# A nanobody against a mycobacterial DUF3558 protein

Our target is a DUF3558 domain-containing protein from Mycobacteroides, possibly just one domain of it: MKIFHHIALMSAVALTVVGCGGNTVSGDAITATNTARAGHDTATSSSPTVTNTLPGPHPPPNQNSDGTTFDPCLAYSAAELSKWGLDPATVKDIGATTTLQRGCSWQGDGWYVQQLVINRSISEYLDTNNYPDAKPVAIAGLQGSTHRLGQSGTAFCSAQIPSQRAVVATLVSLDRPSAQKAIGDACTKAIEIATDTVPKLPK

Our starting binder is this nanobody: QVQLVESGGGLVQAGGSLRLSCAASGFTIEGANSAWYRQAPGKEREWVAAIRGRDGRTKYADSVKGRFTISRDNAKNTVYLQMNSLKPEDTAVYYCYVYTALPYWGQGTQVTVSA

A model of the two together, with the target as the first chain:
Amino acid sequence: MKIFHHIALMSAVALTVVGCGGNTVSGDAITATNTARAGHDTATSSSPTVTNTLPGPHPPPNQNSDGTTFDPCLAYSAAELSKWGLDPATVKDIGATTTLQRGCSWQGDGWYVQQLVINRSISEYLDTNNYPDAKPVAIAGLQGSTHRLGQSGTAFCSAQIPSQRAVVATLVSLDRPSAQKAIGDACTKAIEIATDTVPKLPK
Amino acid sequence: QVQLVESGGGLVQAGGSLRLSCAASGFTIEGANSAWYRQAPGKEREWVAAIRGRDGRTKYADSVKGRFTISRDNAKNTVYLQMNSLKPEDTAVYYCYVYTALPYWGQGTQVTVSA
């Protein structure tokens, strides 16, 4: 690997699709403010509690992740997560374990998703020196990207969409053969979730 | 700030063994996805082995399965690649890779396997 220089190759193909809608900040997800202890909060053998939409602790953004007001941990209802095939009760707060990024993860049957905020640009995710299989992709009118992990083939994909001065990344990992058969390509699921996320992004 | 430092490369005869190390600083490898890639001259970089941060599951490229073992030591913040039964075709620069939605690459360490 010989390259630390980024050639800012600006093929600015302006795909200016704007949701003029009333898409607002997803802060409304906090209306469930810890009241929806939905799920499996029973004392059966240390089972993780199904928690509110604010898993605690929920660290504030830092200099690596404060580029958007979008908060993946608060953006989605249990119904939305279940529609994608995810179990809301499996939520974990990524920011509680690292300062490099923030967001949350959820599990489906044999697969999982991470929704992350990172103070990076889409052009950085298109740098094939860092992401050898990066591809530009339009996602609900935004200029986004996808990349895989080479060892995973179609079983892993990360889809990125821009939000203010950050990127929202949807990472999908298909861990079991049954999930790979049911979903097929992780990029399809990552783009589906990213597509549904665009209306929730701040203007 | 984030650094990955590989060591353990070198010259070895076919059939021999080497252990590569990748020491991480500036973040904790526990929970991060780690892998080894390699690149021989004139060839594309190829994945060799991976260890998934979430549960420690490992995967290997077919060309190294049964000969190479990836592991990690969270207390030392280090990822390892044990390479046994080395062949001349294993000659390459080996790169440590750690992924947390952000890619981190080491500088690479040369492994040369002589006939």

Residues are numbered sequentially along each chain, without an antibody scheme. Every structure and outcome here is computed; none is measured.

The site spans several target strands and neighboring loops and helices. In the binder's CDR3 loop, Tyr99 lies among the target's Tyr131, His147, Leu149, Phe156 and Leu171, and the backbone just beyond it hydrogen-bonds to the target. CDR1 reaches target Leu100, while CDR2 faces target Tyr112 and Asp175. Each round starts from the best design so far, the parent, and is judged against it.

## CDR3 and the edge of CDR2

We begin with two binder replacements, Arg57 to Gln in CDR2 and Tyr99 to Asn in CDR3, and get a large predicted loss. Arg57 only grazes target Asp175, whereas Tyr99 fills a largely hydrophobic patch and hydrogen-bonds to target His147. The variant cannot be placed reliably on the target. Losing the ring is the likelier cause, but this pair cannot establish that.

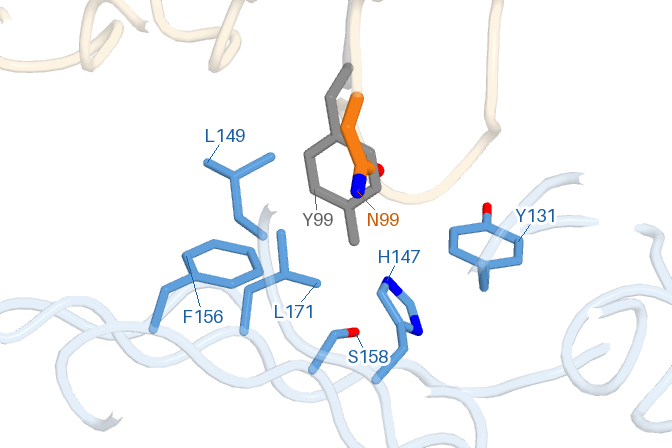
Tyr99 to Asn near target Tyr131, His147 and Phe156, with the old side chain gray, the new one orange and target residues blue. Dashes in these pictures mark polar contacts in a single prediction; some don't hold up in repeat predictions, and the text doesn't count them.

Round two takes Pro103 to Trp in CDR3, which is computed to be unfavorable. The proline rests against target Asn130 and Tyr131; with tryptophan, the binding geometry is uncertain. Perhaps there is too little room for so large a ring.

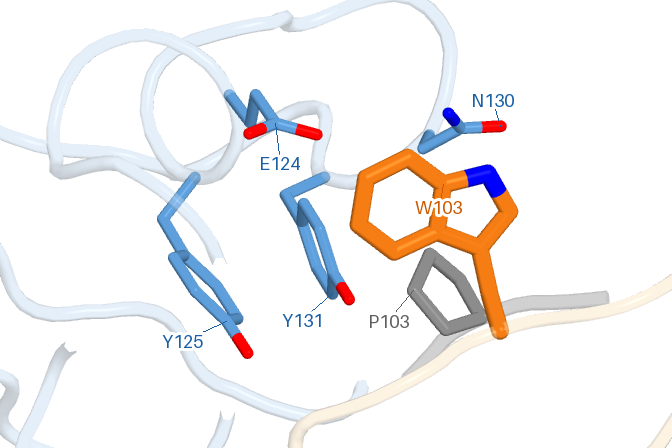
Pro103 to Trp, with target Glu124, Tyr125, Asn130 and Tyr131.

Next door, Tyr104 to Trp is predicted to be neutral. Tyrosine leans on target Leu100, while tryptophan finds no lasting partner. The binder shifts and trades contacts: its Lys59 gains a hydrogen bond to the backbone of target Gln151, for example, and its Tyr97 leaves target Leu149. Such changes may cancel, and we keep the parent.

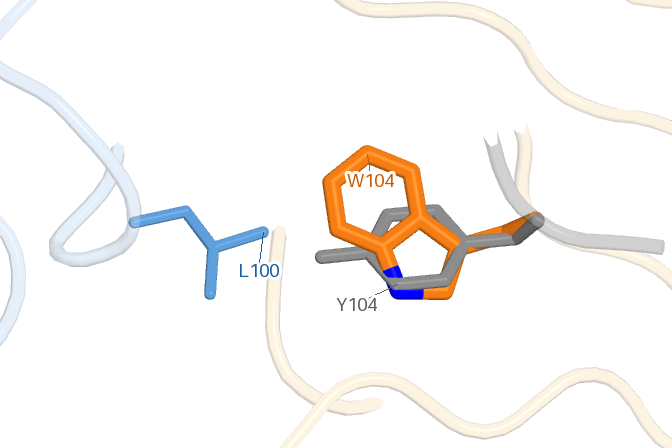
Tyr104 to Trp beside target Leu100.

Back in CDR2, Arg57 to Phe makes no appreciable predicted difference. The glancing contact with target Asp175 disappears, and a shift brings binder Val2 onto target Leu100 and binder Leu102 onto target Tyr125. We leave this replacement behind, but it suggests that position 57 does not need a positive charge.

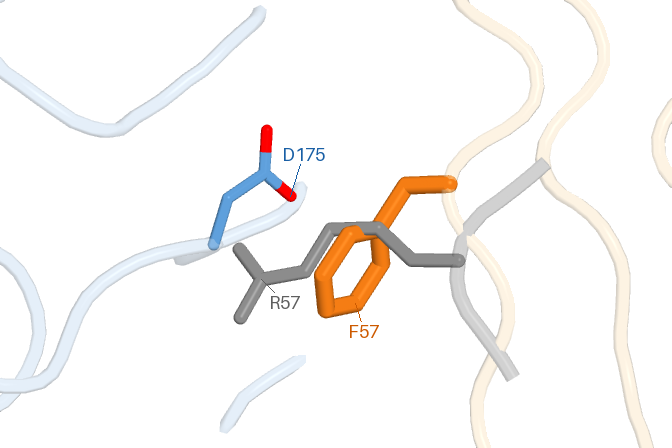
Arg57 to Phe beside target Asp175.

## Facing target His147 and Leu100

Round five changes Tyr99 to Lys and is predicted to weaken binding greatly. No dependable arrangement of the complex emerges. This time position 99 is isolated: a flexible, charged chain is probably a poor substitute for a ring that both covers hydrophobic target residues and hydrogen-bonds to target His147.

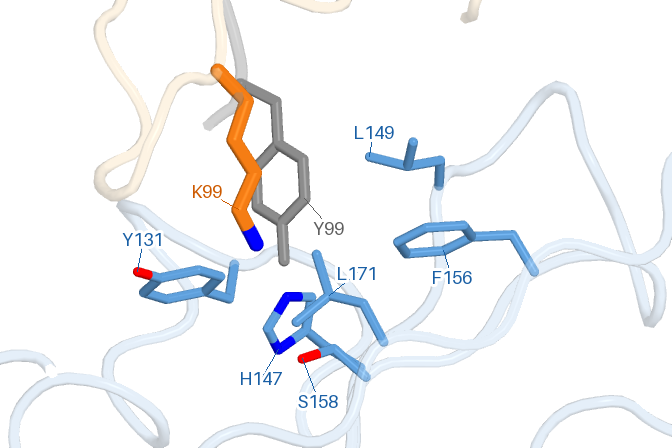
Tyr99 to Lys, laid onto the parent's pose, with target His147, Leu149, Phe156 and Leu171.

What about Tyr104 to Met? It is computed to be strongly unfavorable. Methionine could in principle suit target Leu100, the tyrosine's partner, yet the binder's placement becomes unclear. Since tryptophan gives up that contact at no apparent cost, the contact alone cannot explain this result. A large aromatic ring may instead help shape CDR3.

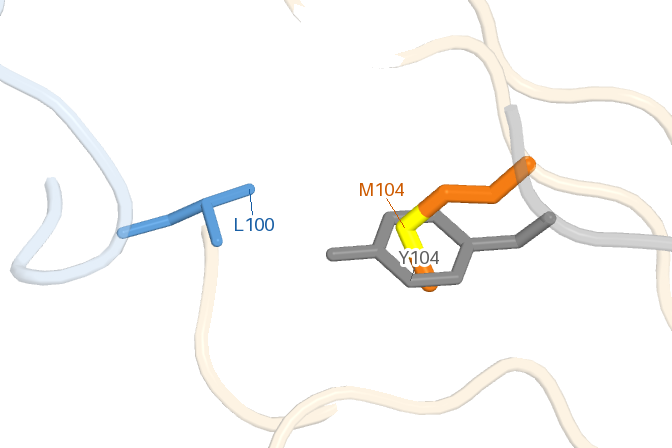
Tyr104 to Met beside target Leu100.

Now we pair Pro103 to Gln with Tyr104 to Phe, for a large predicted loss. The parent's contacts with target Asn130, Tyr131 and Leu100 cannot be followed into this poorly defined complex. Glutamine frees the backbone and adds a longer, polar side chain, while phenylalanine removes a hydroxyl. Either could be responsible.

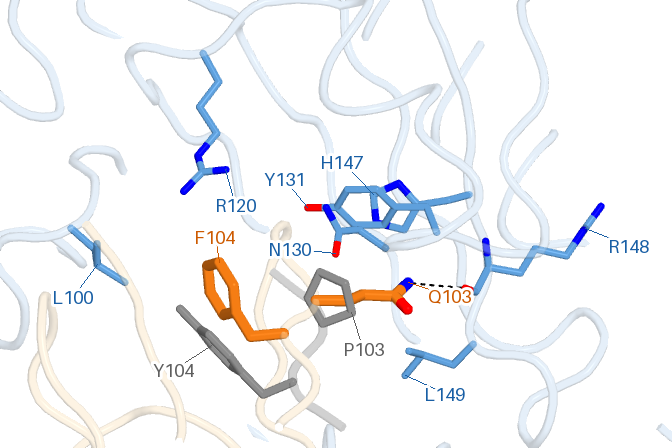
Pro103 to Gln and Tyr104 to Phe, with target residues including Leu100, Asn130 and Tyr131.

Tyr99 to Trp together with Tyr104 to Asn is predicted to be deleterious. Again, we have no trustworthy new contacts. Tryptophan stays aromatic but may not reproduce the hydrogen bond to target His147, and asparagine removes the ring beside target Leu100. We cannot separate their effects, and the starting design remains our parent.

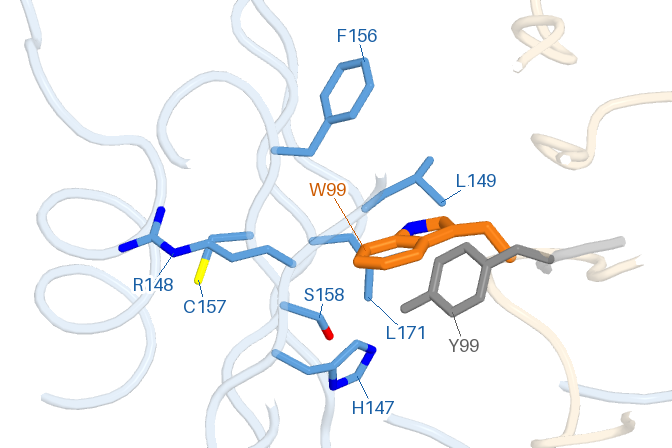
Tyr99 to Trp among target His147, Leu149, Phe156 and Leu171.

## Around target Asp175 and Ile118

Round nine combines Arg52 to His in CDR2 with Leu102 to Arg in CDR3, and is predicted to weaken binding. In the parent, Arg52 forms a salt bridge with target Asp175, and Leu102 sits against target Ile118 and Arg120. The variant's position is unresolved, but both replacements are plausible culprits: histidine is shorter and mostly uncharged, and the new arginine could be repelled by target Arg120.

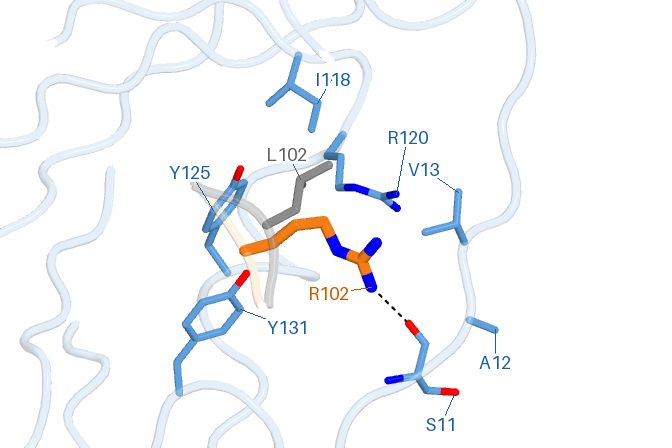
Leu102 to Arg, with target residues including Ile118, Arg120, Tyr125 and Tyr131.

Arg57 to Trp, joined by Ala101 to Gly in CDR3, gives a predicted gain. Trp57 makes no steady contact where arginine brushed target Asp175. Ala101 has backbone hydrogen bonds to target Tyr125 and Tyr131 and meets target Leu171, whereas glycine only skims this surface. The binder shifts, bringing its Val2 against target Leu100. These contacts do not readily explain the gain. Glycine may let the loop settle differently, but neither replacement can claim sole credit. Both go into the new parent.

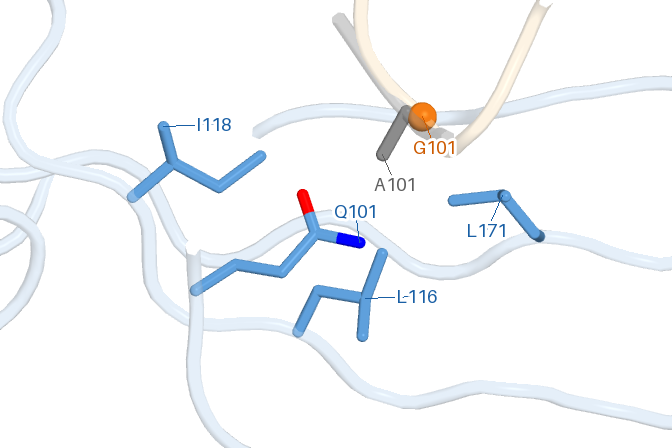
Ala101 to Gly, with target Gln101, Leu116, Ile118 and Leu171.

On that parent, Leu102 to Phe is predicted to be neutral. The ring keeps contact with target Arg120 and exchanges target Ile118 for Glu124 and Tyr125. As the binder moves, its Asp55 also draws away from the like charge of target Asp175. Either hydrophobic side chain seems acceptable, and we retain leucine.

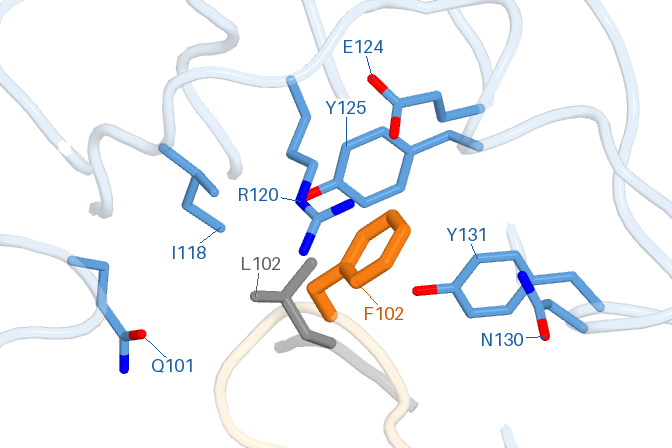
Leu102 to Phe among target Ile118, Arg120, Glu124 and Tyr125.

Changing Arg54 to Leu in CDR2 is computed to be highly unfavorable. In the current parent, this arginine lies against target Tyr112 and forms a salt bridge with target Asp175. With leucine, no convincing complex is found. Hydrophobic bulk apparently cannot stand in for arginine's reach and charge.

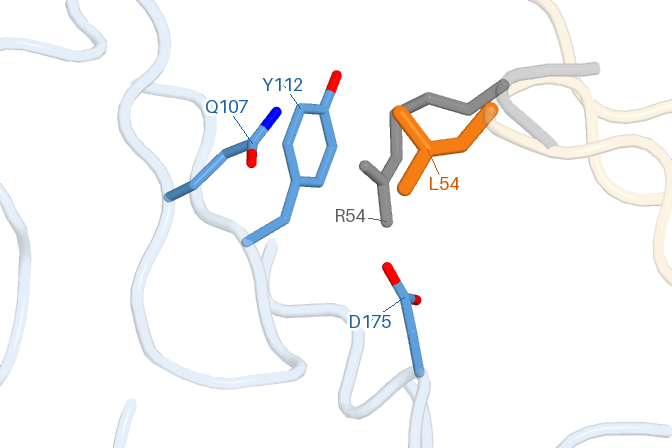
Arg54 to Leu, laid onto the parent's pose, with target Gln107, Tyr112 and Asp175.

## CDR1 and CDR3

In CDR1, Gly26 to Pro is predicted to be beneficial. Glycine scarcely reaches target Leu100, while proline packs against it. Binder Gly31 also gains a backbone hydrogen bond to target Gln114, although binder Tyr97 loses target Leu149. Proline may help by adding nonpolar surface or stiffening the loop, and we carry it forward.

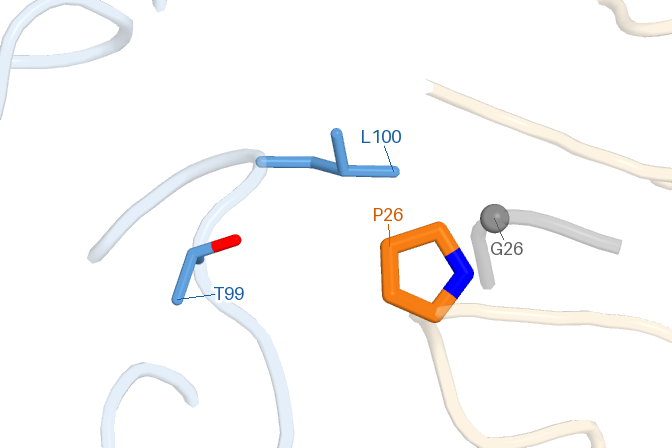
Gly26 to Pro beside target Thr99 and Leu100.

Round fourteen couples Tyr99 to His with Tyr104 to Phe and brings a large predicted loss. In this parent, Tyr104 has only a faint contact with target Leu100, but Tyr99 still hydrogen-bonds to target His147 and covers target Leu149 and Phe156. The variant cannot be positioned with confidence. Histidine may be too small and polar for that patch, though Phe104, never tested alone, could contribute.

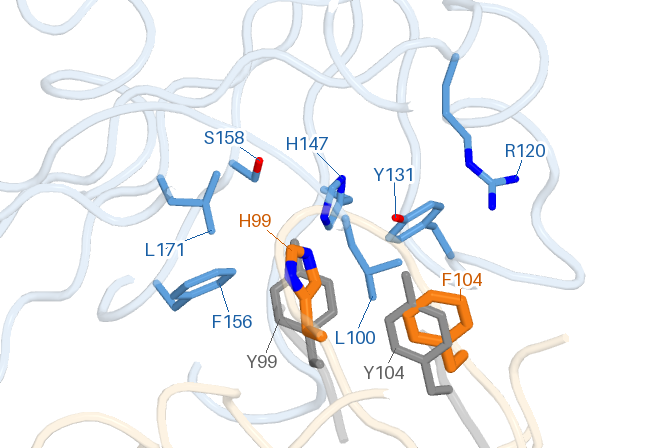
Tyr99 to His and Tyr104 to Phe, with target residues including Leu100, His147 and Phe156.

Then comes Pro103 to Ala, which is computed to be favorable. Proline touches target Asn130 and Tyr131; alanine stays against Tyr131 and adds a backbone hydrogen bond to it. Alanine has the backbone NH that proline lacks, and may fit where bulkier tryptophan does not. The binder shifts, returning its Tyr97 to target Leu149. Its Val2 and Pro26 leave target Leu100, and its Gly31 loses the bond to target Gln114. We keep the alanine.

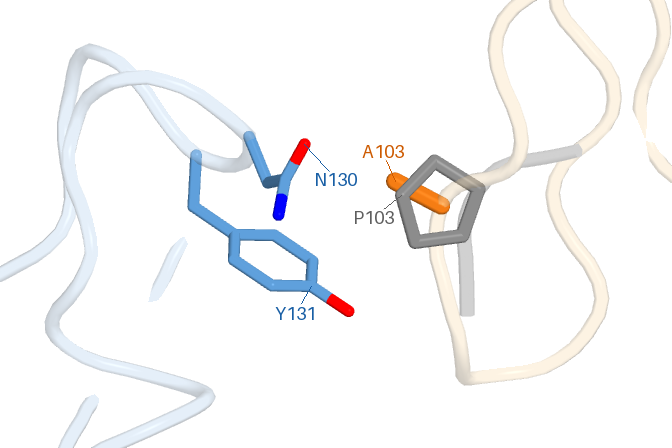
Pro103 to Ala beside target Asn130 and Tyr131.

## The whole interface

The best design carries Gly26 to Pro, Arg57 to Trp, Ala101 to Gly and Pro103 to Ala. It shows a large predicted gain over the start, with a confidently modelled interface.

Here is its sequence: QVQLVESGGGLVQAGGSLRLSCAASPFTIEGANSAWYRQAPGKEREWVAAIRGRDGWTKYADSVKGRFTISRDNAKNTVYLQMNSLKPEDTAVYYCYVYTGLAYWGQGTQVTVSA

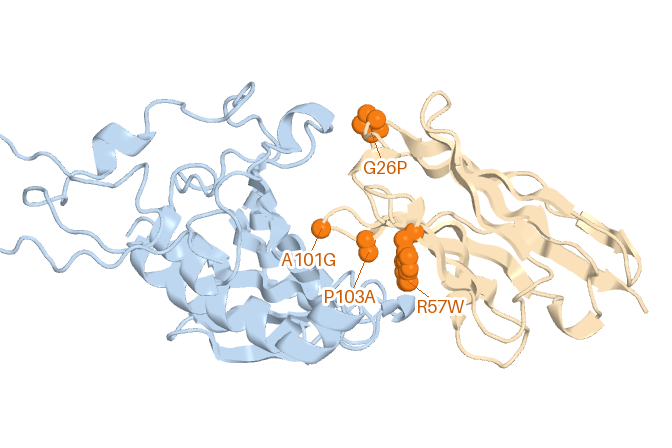
The final complex, with the target pale blue, the binder pale orange and side chains that differ from the start as orange spheres.

So what does this target want? The predictions favor tyrosine at binder position 99, hydrogen-bonded to target His147 with its ring against target Leu149 and Phe156. In CDR2 they favor arginines at 52 and 54 facing target Asp175, with clearer evidence for 54. Around these, binder Phe27 meets target Leu100, and binder Trp47 and Lys59 meet target Gln151, though these positions are untested.

Along CDR3, the backbone at 100, 101 and 103 hydrogen-bonds to target Gln101, Tyr125 and Tyr131, respectively. Here the predictions favor small residues flanking a hydrophobic leucine or phenylalanine at 102: alanine at 103, and glycine at 101, tested only alongside Trp57. They also favor proline at 26 and tyrosine or tryptophan at 104, perhaps for loop shape, since neither position makes a steady contact in the final complex.

They argue against lysine at 99, leucine at 54, tryptophan at 103 and methionine at 104, and every variant that gives up Tyr99 is predicted to weaken binding.